# Antibody Fv variants against a Rhizobiaceae transcriptional regulator

## The starting interface

The starting design is an antibody Fv modelled against a transcriptional regulator protein from Rhizobiaceae. Each variant's structure and change in binding are computational predictions, not measurements.

Target sequence: MKTDTKRAIGRSPAVSILSDREIRCLQLVAEGMRSDEAANALVLSREEVNQALVSAQEKLEASNLMHAVSLAMLIGVIDHTDPHQPK

Starting design: VH: EVQLVESGGGLVKPGGSLRLSCAASGFTFSNKSMHWVRQTPEKRLEWVATITGRLGETYFPDSVKGRFTISRDNAKNSLYLQMNSLRAEDTAVYYCARLPSIIITPNSGSDGVWGQGTTVTVSS VL: DIVMTQTPLSLSVTPGQPASISCKSSQRLVYYSGKNLLNWYLQKPGQSPQLLIYYASNRLSGVPDRFSGSGSGTDFTLKISRVEAEDVGVYYCMQQVSSPVTFGGGTKVEIK

This is the structural model for those sequences.
Amino acid sequence: MKTDTKRAIGRSPAVSILSDREIRCLQLVAEGMRSDEAANALVLSREEVNQALVSAQEKLEASNLMHAVSLAMLIGVIDHTDPHQPK
Amino acid sequence: EVQLVESGGGLVKPGGSLRLSCAASGFTFSNKSMHWVRQTPEKRLEWVATITGRLGETYFPDSVKGRFTISRDNAKNSLYLQMNSLRAEDTAVYYCARLPSIIITPNSGSDGVWGQGTTVTVSS
Amino acid sequence: DIVMTQTPLSLSVTPGQPASISCKSSQRLVYYSGKNLLNWYLQKPGQSPQLLIYYASNRLSGVPDRFSGSGSGTDFTLKISRVEAEDVGVYYCMQQVSSPVTFGGGTKVEIK
Repeated sequence: MKTDTKRAIGRSPAVSILSDREIRCLQLVAEGMRSDEAANALVLSREEVNQALVSAQEKLEASNLMHAVSLAMLIGVIDHTDPHQPK
Repeated sequence: EVQLVESGGGLVKPGGSLRLSCAASGFTFSNKSMHWVRQTPEKRLEWVATITGRLGETYFPDSVKGRFTISRDNAKNSLYLQMNSLRAEDTAVYYCARLPSIIITPNSGSDGVWGQGTTVTVSS
Repeated sequence: DIVMTQTPLSLSVTPGQPASISCKSSQRLVYYSGKNLLNWYLQKPGQSPQLLIYYASNRLSGVPDRFSGSGSGTDFTLKISRVEAEDVGVYYCMQQVSSPVTFGGGTKVEIK
């Protein structure tokens, strides 16, 4: 039986927690993608990805994007995998 | 010292408008989400609005959506709530607030700080 | 909307005795890291609410250690091990897992 320890079950998150888009963008950056590469992978505009990453940094109270990635990993909302290791 | 000071409350008739202001000091305002929370005469607390720091994105519950707008002026460290089409159920003490960061730990100093409140009375 | 139900509505406590306040949510408040996004506030007479506890059990800096929070999922408890005069007021729980942010109805604590 799997436990859902990564995210609350439900609809829209509160304005102060990470959205699905923000988590997806952080995950791809953690895997080594630049924001423009993440935009292509998610079929989003570059602006949408950049806004999601800025919003994520604010919610995590991070000093910069890499700090936000580190905090997101620490709390378990994203994983960092070795870029030489597929899933 | 972190401070949030509200102003602009008063007595208004149903259908009227008021604009509330909040002056913030003692923390970096421009990259922090800011909130309005109201307390009814029955002492119930109700979230009313949020605006994010850098992007200025706004959020409202259904009870006020379309009637209230929230704005900020980062250069003046100021937060505003424009309330239109006021109803009797909007009568409350309105607080400017920093709700806690929920990802790691509250940001020291500013998380969880509320102002003193400003009273809005909507009555015929 | 997540409904937050607090019990009791009021407590009258002899000074130095313990107090316990329950908060139950209509949905689980667990976030990705297993943290429960449940906060406790105290509103002292004539004052605005002040944060006491975040993540169900973590005291904000400066909050006396006689306050403790516990619980997980949908059932949460705030305990005051020895109630003092400055602890009187109304206690509120709050969830931040789902929009809209919602509060419990409050528990008034008085000294008898």

Residues are numbered sequentially along each chain. Heavy-chain CDR-H1 and CDR-H2 hydrogen-bond to the target's helical Glu58. In CDR-H3, Arg98 forms a salt bridge with target Glu61, and Ile103 lies against target Leu60 and Ile75. Light-chain CDR-L3 follows a target loop, hydrogen-bonding to its Ser12, Ala14 and Ser16, while CDR-L1 covers target Ile17, Ile23 and Val77.

## Contacts with the target's helices and nonpolar surface

In trial 1, heavy-chain S33I ranks far higher than the starting design. Serine's hydrogen bonds to target Glu58 give way to isoleucine's contact with target Lys59, which heavy-chain Ile102 now also meets. The hydrocarbon stretch of lysine plausibly suits a branched nonpolar neighbour. This variant becomes the current lead.

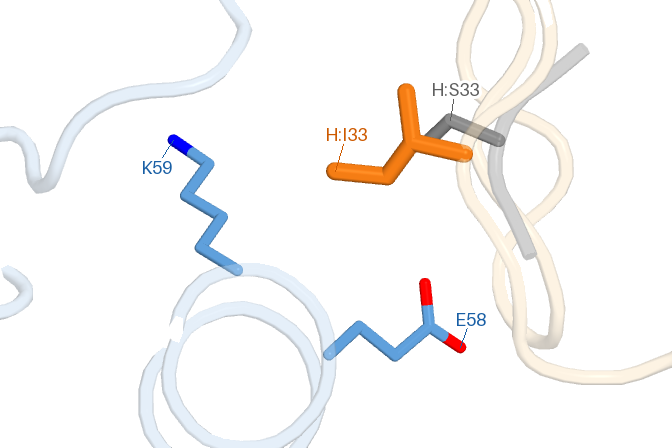
Heavy-chain S33I near target Glu58 and Lys59, with the old side chain gray, the new one orange and target residues blue. Throughout, dashed lines are the polar contacts of just the one model drawn; the text goes by what most predictions agree on, which may be fewer bonds.

Trial 2 combines heavy-chain T50M with light-chain Y31Q, and predicted binding is greatly reduced. Threonine's contact with target Val15 and tyrosine's with target Ile17 and Val77 are replaced by glancing contacts, and the pose shifts. Either the longer methionine or the loss of an aromatic ring over nonpolar residues could be responsible. Neither mutation is kept.

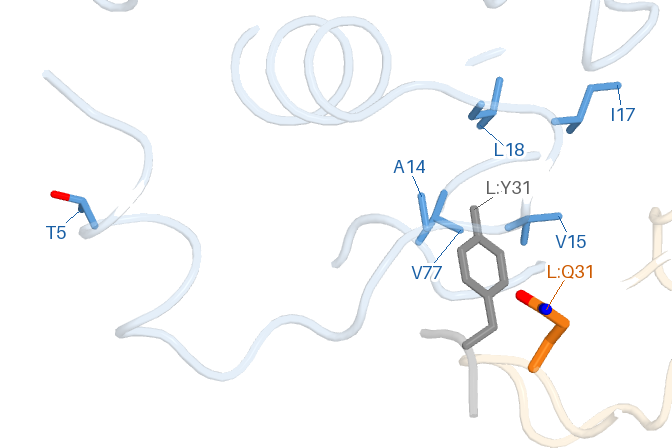
Light-chain Y31Q with target Ala14, Ile17, Leu18 and Val77.

Heavy-chain P106L and light-chain Y32T, paired in trial 3, are predicted to be advantageous. Proline has no stable target contact, whereas leucine reaches target Leu74 and Ile75. Threonine retains tyrosine's contact with target Ile23 but gives up Val77. Added hydrophobic burial may explain the gain, although neither mutation is tested alone. Both enter the current lead.

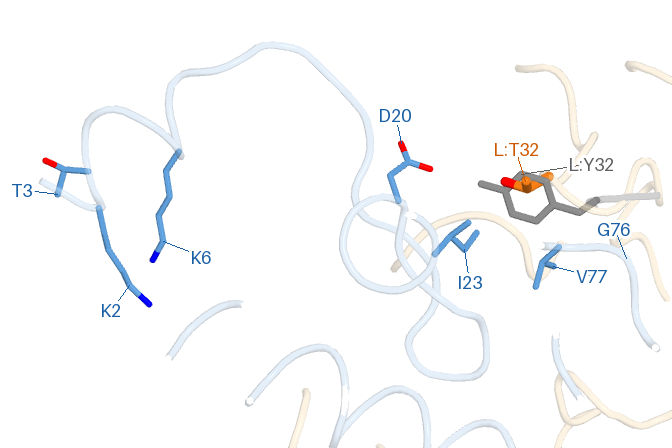
Light-chain Y32T with target Ile23, Gly76 and Val77.

## Around target Glu58, Glu61 and Ser12

With heavy-chain L55Y in trial 4, predicted affinity is lower. Leucine contacts target Val54 and Glu58 and makes a backbone hydrogen bond to the latter. Tyrosine instead lies against target Gln51 and Val54 without that bond, suggesting that the bulky ring fits poorly beside Glu58. The current lead stands.

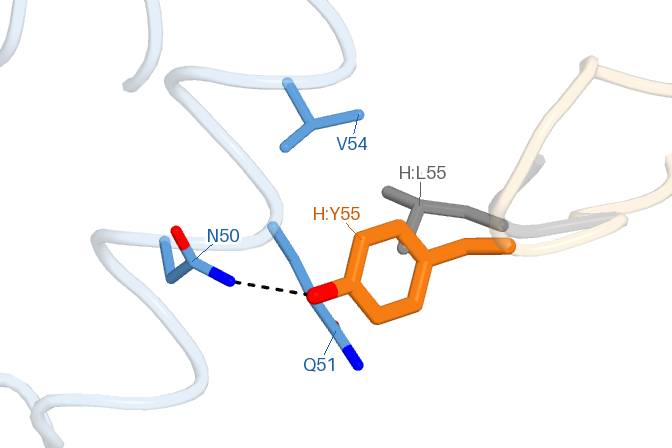
Heavy-chain L55Y near target Gln51 and Val54, with the old binder superimposed on the new pose.

Trial 5 introduces heavy-chain N31R and light-chain Q27Y, leaving predicted binding essentially unchanged. Arginine reaches target Ser63, where asparagine only brushes Glu58 and Glu61. Tyrosine loses glutamine's faint contact with target Arg11. Both positions appear peripheral in this pose, and neither mutation is retained.

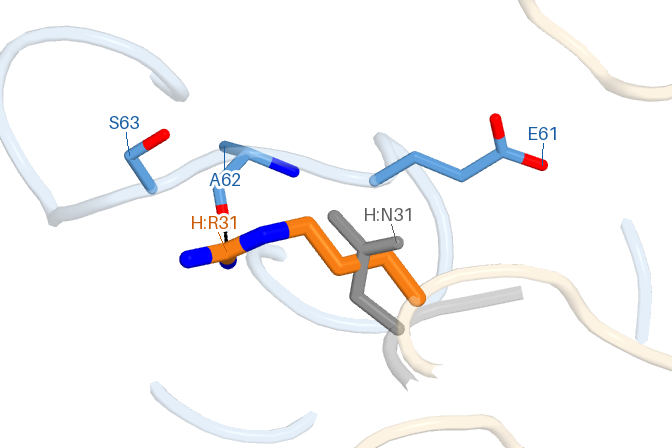
Heavy-chain N31R with target Glu61, Ala62 and Ser63.

The trial 6 variant, heavy-chain T52N with light-chain S98K, ranks lower and is set aside. Asparagine still touches target Glu58 but lacks threonine's hydrogen bond to it. Lysine loses serine's contact with target Arg11 and its bond to the Ser12 backbone. The pose shifts, and either loss could contribute.

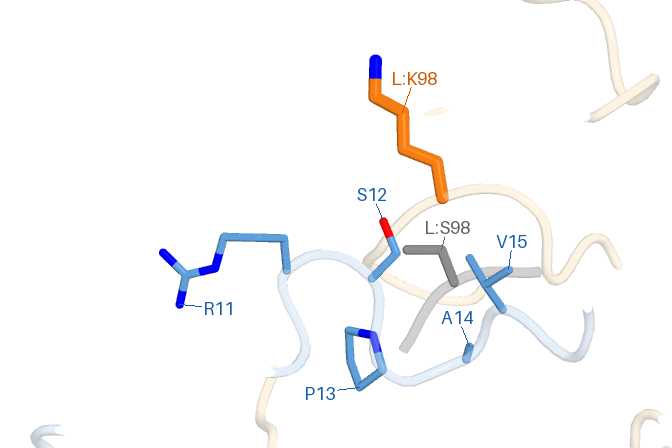
Light-chain S98K beside the target loop from Arg11 to Val15.

In trial 7, heavy-chain I33S and I103V together are predicted to be damaging. Serine gives up the contact with target Lys59, while valine keeps target Leu60 and exchanges Glu61 for Ile75. The decline agrees with the preference for isoleucine at position 33 in trial 1, though valine's share is unresolved. Both isoleucines stay.

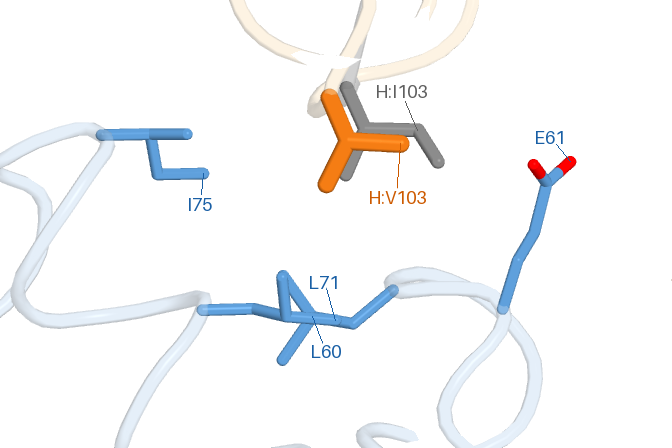
Heavy-chain I103V with target Leu60, Glu61, Leu71 and Ile75.

Heavy-chain L55N and light-chain S98Q rank about level with the current lead in trial 8. Asparagine loses leucine's contact with target Val54 but preserves the backbone bond to Glu58, which may matter more than a nonpolar side chain here. Glutamine only skims the target loop, without serine's bond to Ser12. The pair is not carried forward.

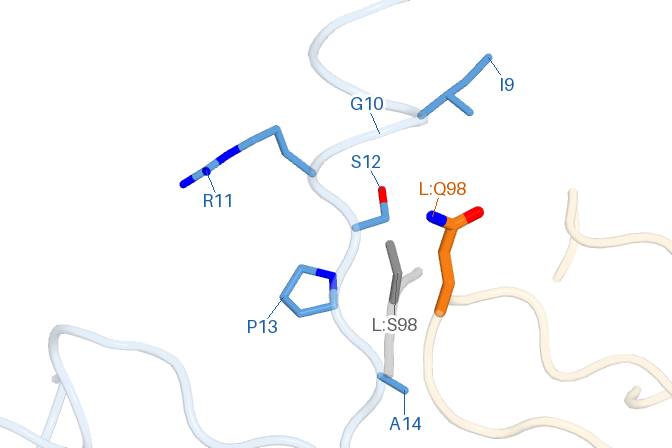
Light-chain S98Q with target Gly10, Arg11, Ser12 and Ala14.

Trial 9 pairs light-chain V97I with S98Q, a combination predicted to be tolerated, without gain. Isoleucine preserves valine's backbone hydrogen bond with target Ala14, while both positions lose contact with target Arg11. The bond from position 98 to target Ser12 again disappears, so it seems dispensable. The current lead is unchanged.

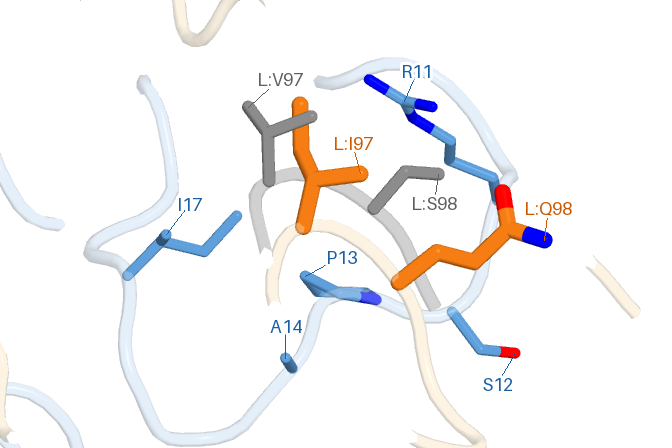
Light-chain V97I and S98Q with target Arg11, Ser12 and Ala14.

In trial 10, heavy-chain L55A and light-chain S99D improve predicted binding. Alanine gives up target Val54 but keeps the backbone bond to Glu58. Where serine bonds to target Ser12 only backbone to backbone, aspartate bonds to both its backbone and its hydroxyl, and also touches target Val15. The pose shifts, bringing heavy-chain Ile33 against target Pro13. A carboxylate is a good acceptor for serine's donor groups, but its contribution cannot be separated from alanine's. Both mutations join the current lead.

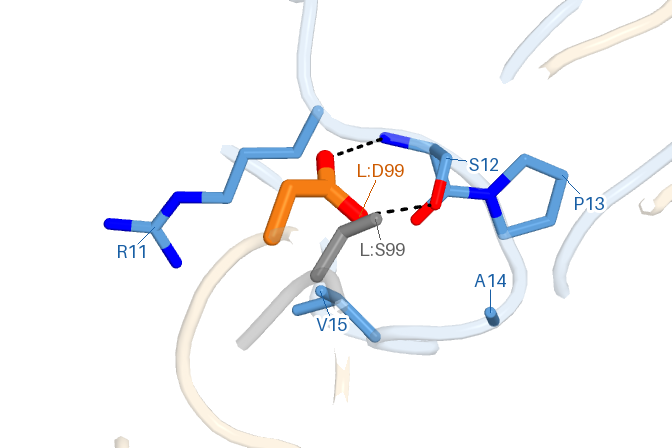
Light-chain S99D with target Ser12, Pro13 and Val15.

## The CDR-H2 and CDR-H3 surface

Heavy-chain T52E lowers predicted affinity in trial 11 and is dropped. Threonine touches target Pro13 and hydrogen-bonds to Glu58, whereas glutamate places a second negative charge beside Glu58. Repulsion probably contributes to the altered pose, in which heavy-chain His35 and Trp47 lose contact with target Ala14.

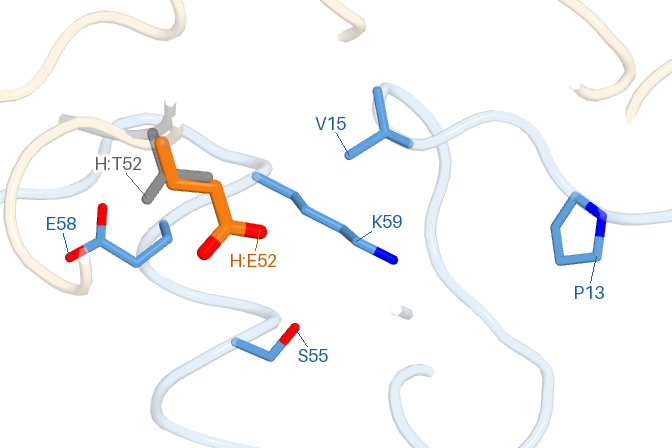
Heavy-chain T52E with target Pro13, Glu58 and Lys59.

Trial 12 tests heavy-chain T50L, which ranks far lower. Threonine rests against target Pro13, but leucine meets Val15 in a shifted pose, and heavy-chain Ile33 separates from target Pro13 and Lys59. Together with the methionine in trial 2, this suggests little room for a larger side chain. Threonine stays.

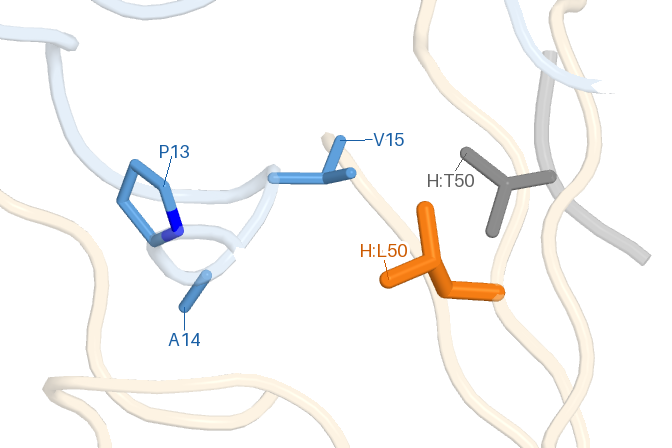
Heavy-chain T50L with target Pro13, Ala14 and Val15.

Heavy-chain R54Y and S101E, in trial 13, are predicted to be severely damaging and are not kept. In the current lead, the arginine's backbone bonds to target Glu58, and the serine grazes target Ser16 and Glu61. The variant cannot be placed reliably on the target, so no new contacts explain the result. Repulsion between the new glutamate and target Glu61 is only a possibility.

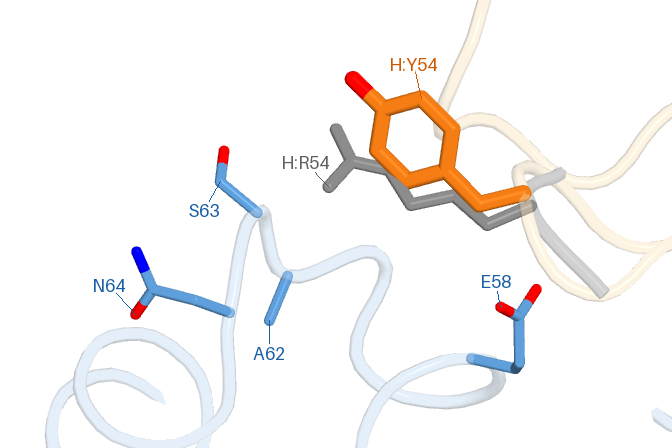
Heavy-chain R54Y near target Glu58, Ala62 and Ser63, with the variant superimposed on the earlier design's pose.

With heavy-chain T58L and L99I in trial 14, predicted binding is reduced. Position 58 gains a marginal contact with target Arg7, and position 99 loses one with target Ala14. These contacts explain little. The effect may be indirect, as the pose shifts and other heavy-chain contacts with target Pro13 and Ala14 disappear. The current lead stands.

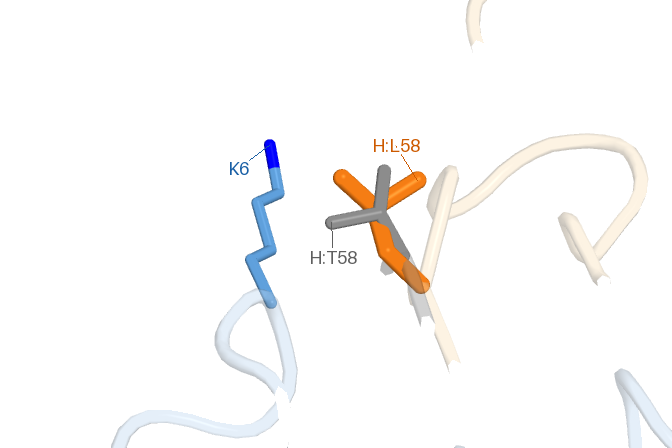
Heavy-chain T58L with target Lys6.

In trial 15, heavy-chain R54T with S101A ranks far lower and is discarded. Threonine keeps arginine's backbone bond to target Glu58, adds a side-chain bond and touches Val54, while alanine settles against target Glu61. However, the pose shifts, and heavy-chain Asn31 and Ile33 lose their hydrogen bonds to Glu61. These losses may outweigh the local gains.

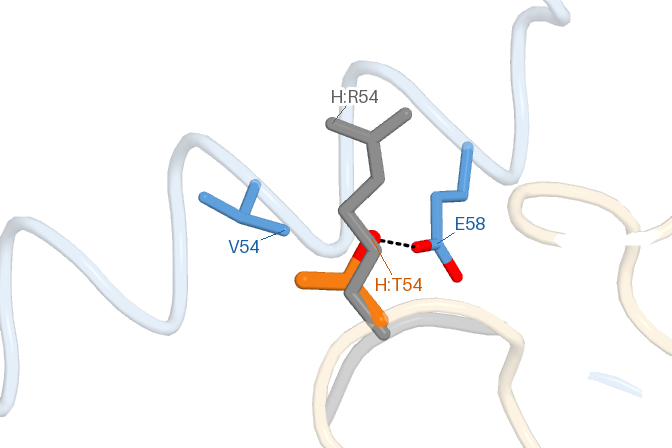
Heavy-chain R54T near target Val54 and Glu58, with the old binder superimposed on the new pose.

## The interface as a whole

The trial 10 variant is the best overall and ranks far higher than the start, with a confidently predicted interface. It carries heavy-chain S33I, L55A and P106L, and light-chain Y32T and S99D.

Final design: VH: EVQLVESGGGLVKPGGSLRLSCAASGFTFSNKIMHWVRQTPEKRLEWVATITGRAGETYFPDSVKGRFTISRDNAKNSLYLQMNSLRAEDTAVYYCARLPSIIITLNSGSDGVWGQGTTVTVSS VL: DIVMTQTPLSLSVTPGQPASISCKSSQRLVYTSGKNLLNWYLQKPGQSPQLLIYYASNRLSGVPDRFSGSGSGTDFTLKISRVEAEDVGVYYCMQQVSDPVTFGGGTKVEIK

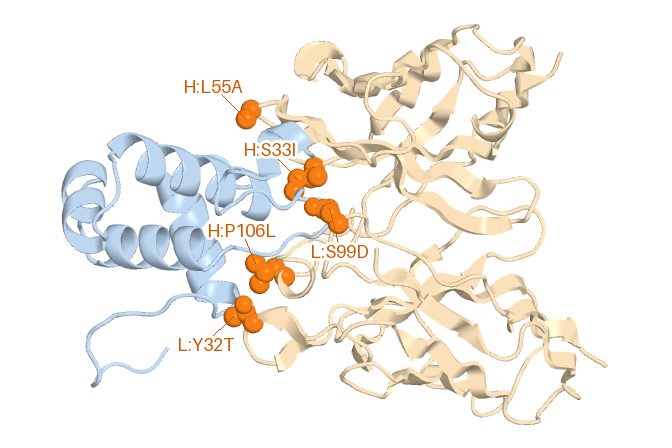
The final complex, with the target pale blue, the binder pale orange and side chains that differ from the start as orange spheres.

The predictions favor nonpolar heavy-chain side chains at two sites: Ile33 against target Pro13 and Lys59, and Ile103 and Leu106 over the patch formed by target Leu71, Leu74 and Ile75. Around these, target Glu58 takes hydrogen bonds from heavy-chain Thr52 and the backbone of positions 53 to 55, and target Glu61 pairs with heavy-chain Arg98. On the light chain, aromatic Tyr31 covers target Ile17, and Asp99 bonds to target Ser12. Of the retained mutations, only S33I is tested alone.

The predictions also favor keeping a compact threonine at heavy-chain position 50, and keeping heavy-chain Arg54 and Ser101, whose individual roles remain unresolved. On the heavy chain, they weigh against longer side chains at position 50, an aromatic ring at 55, and a negative charge at 52, beside target Glu58.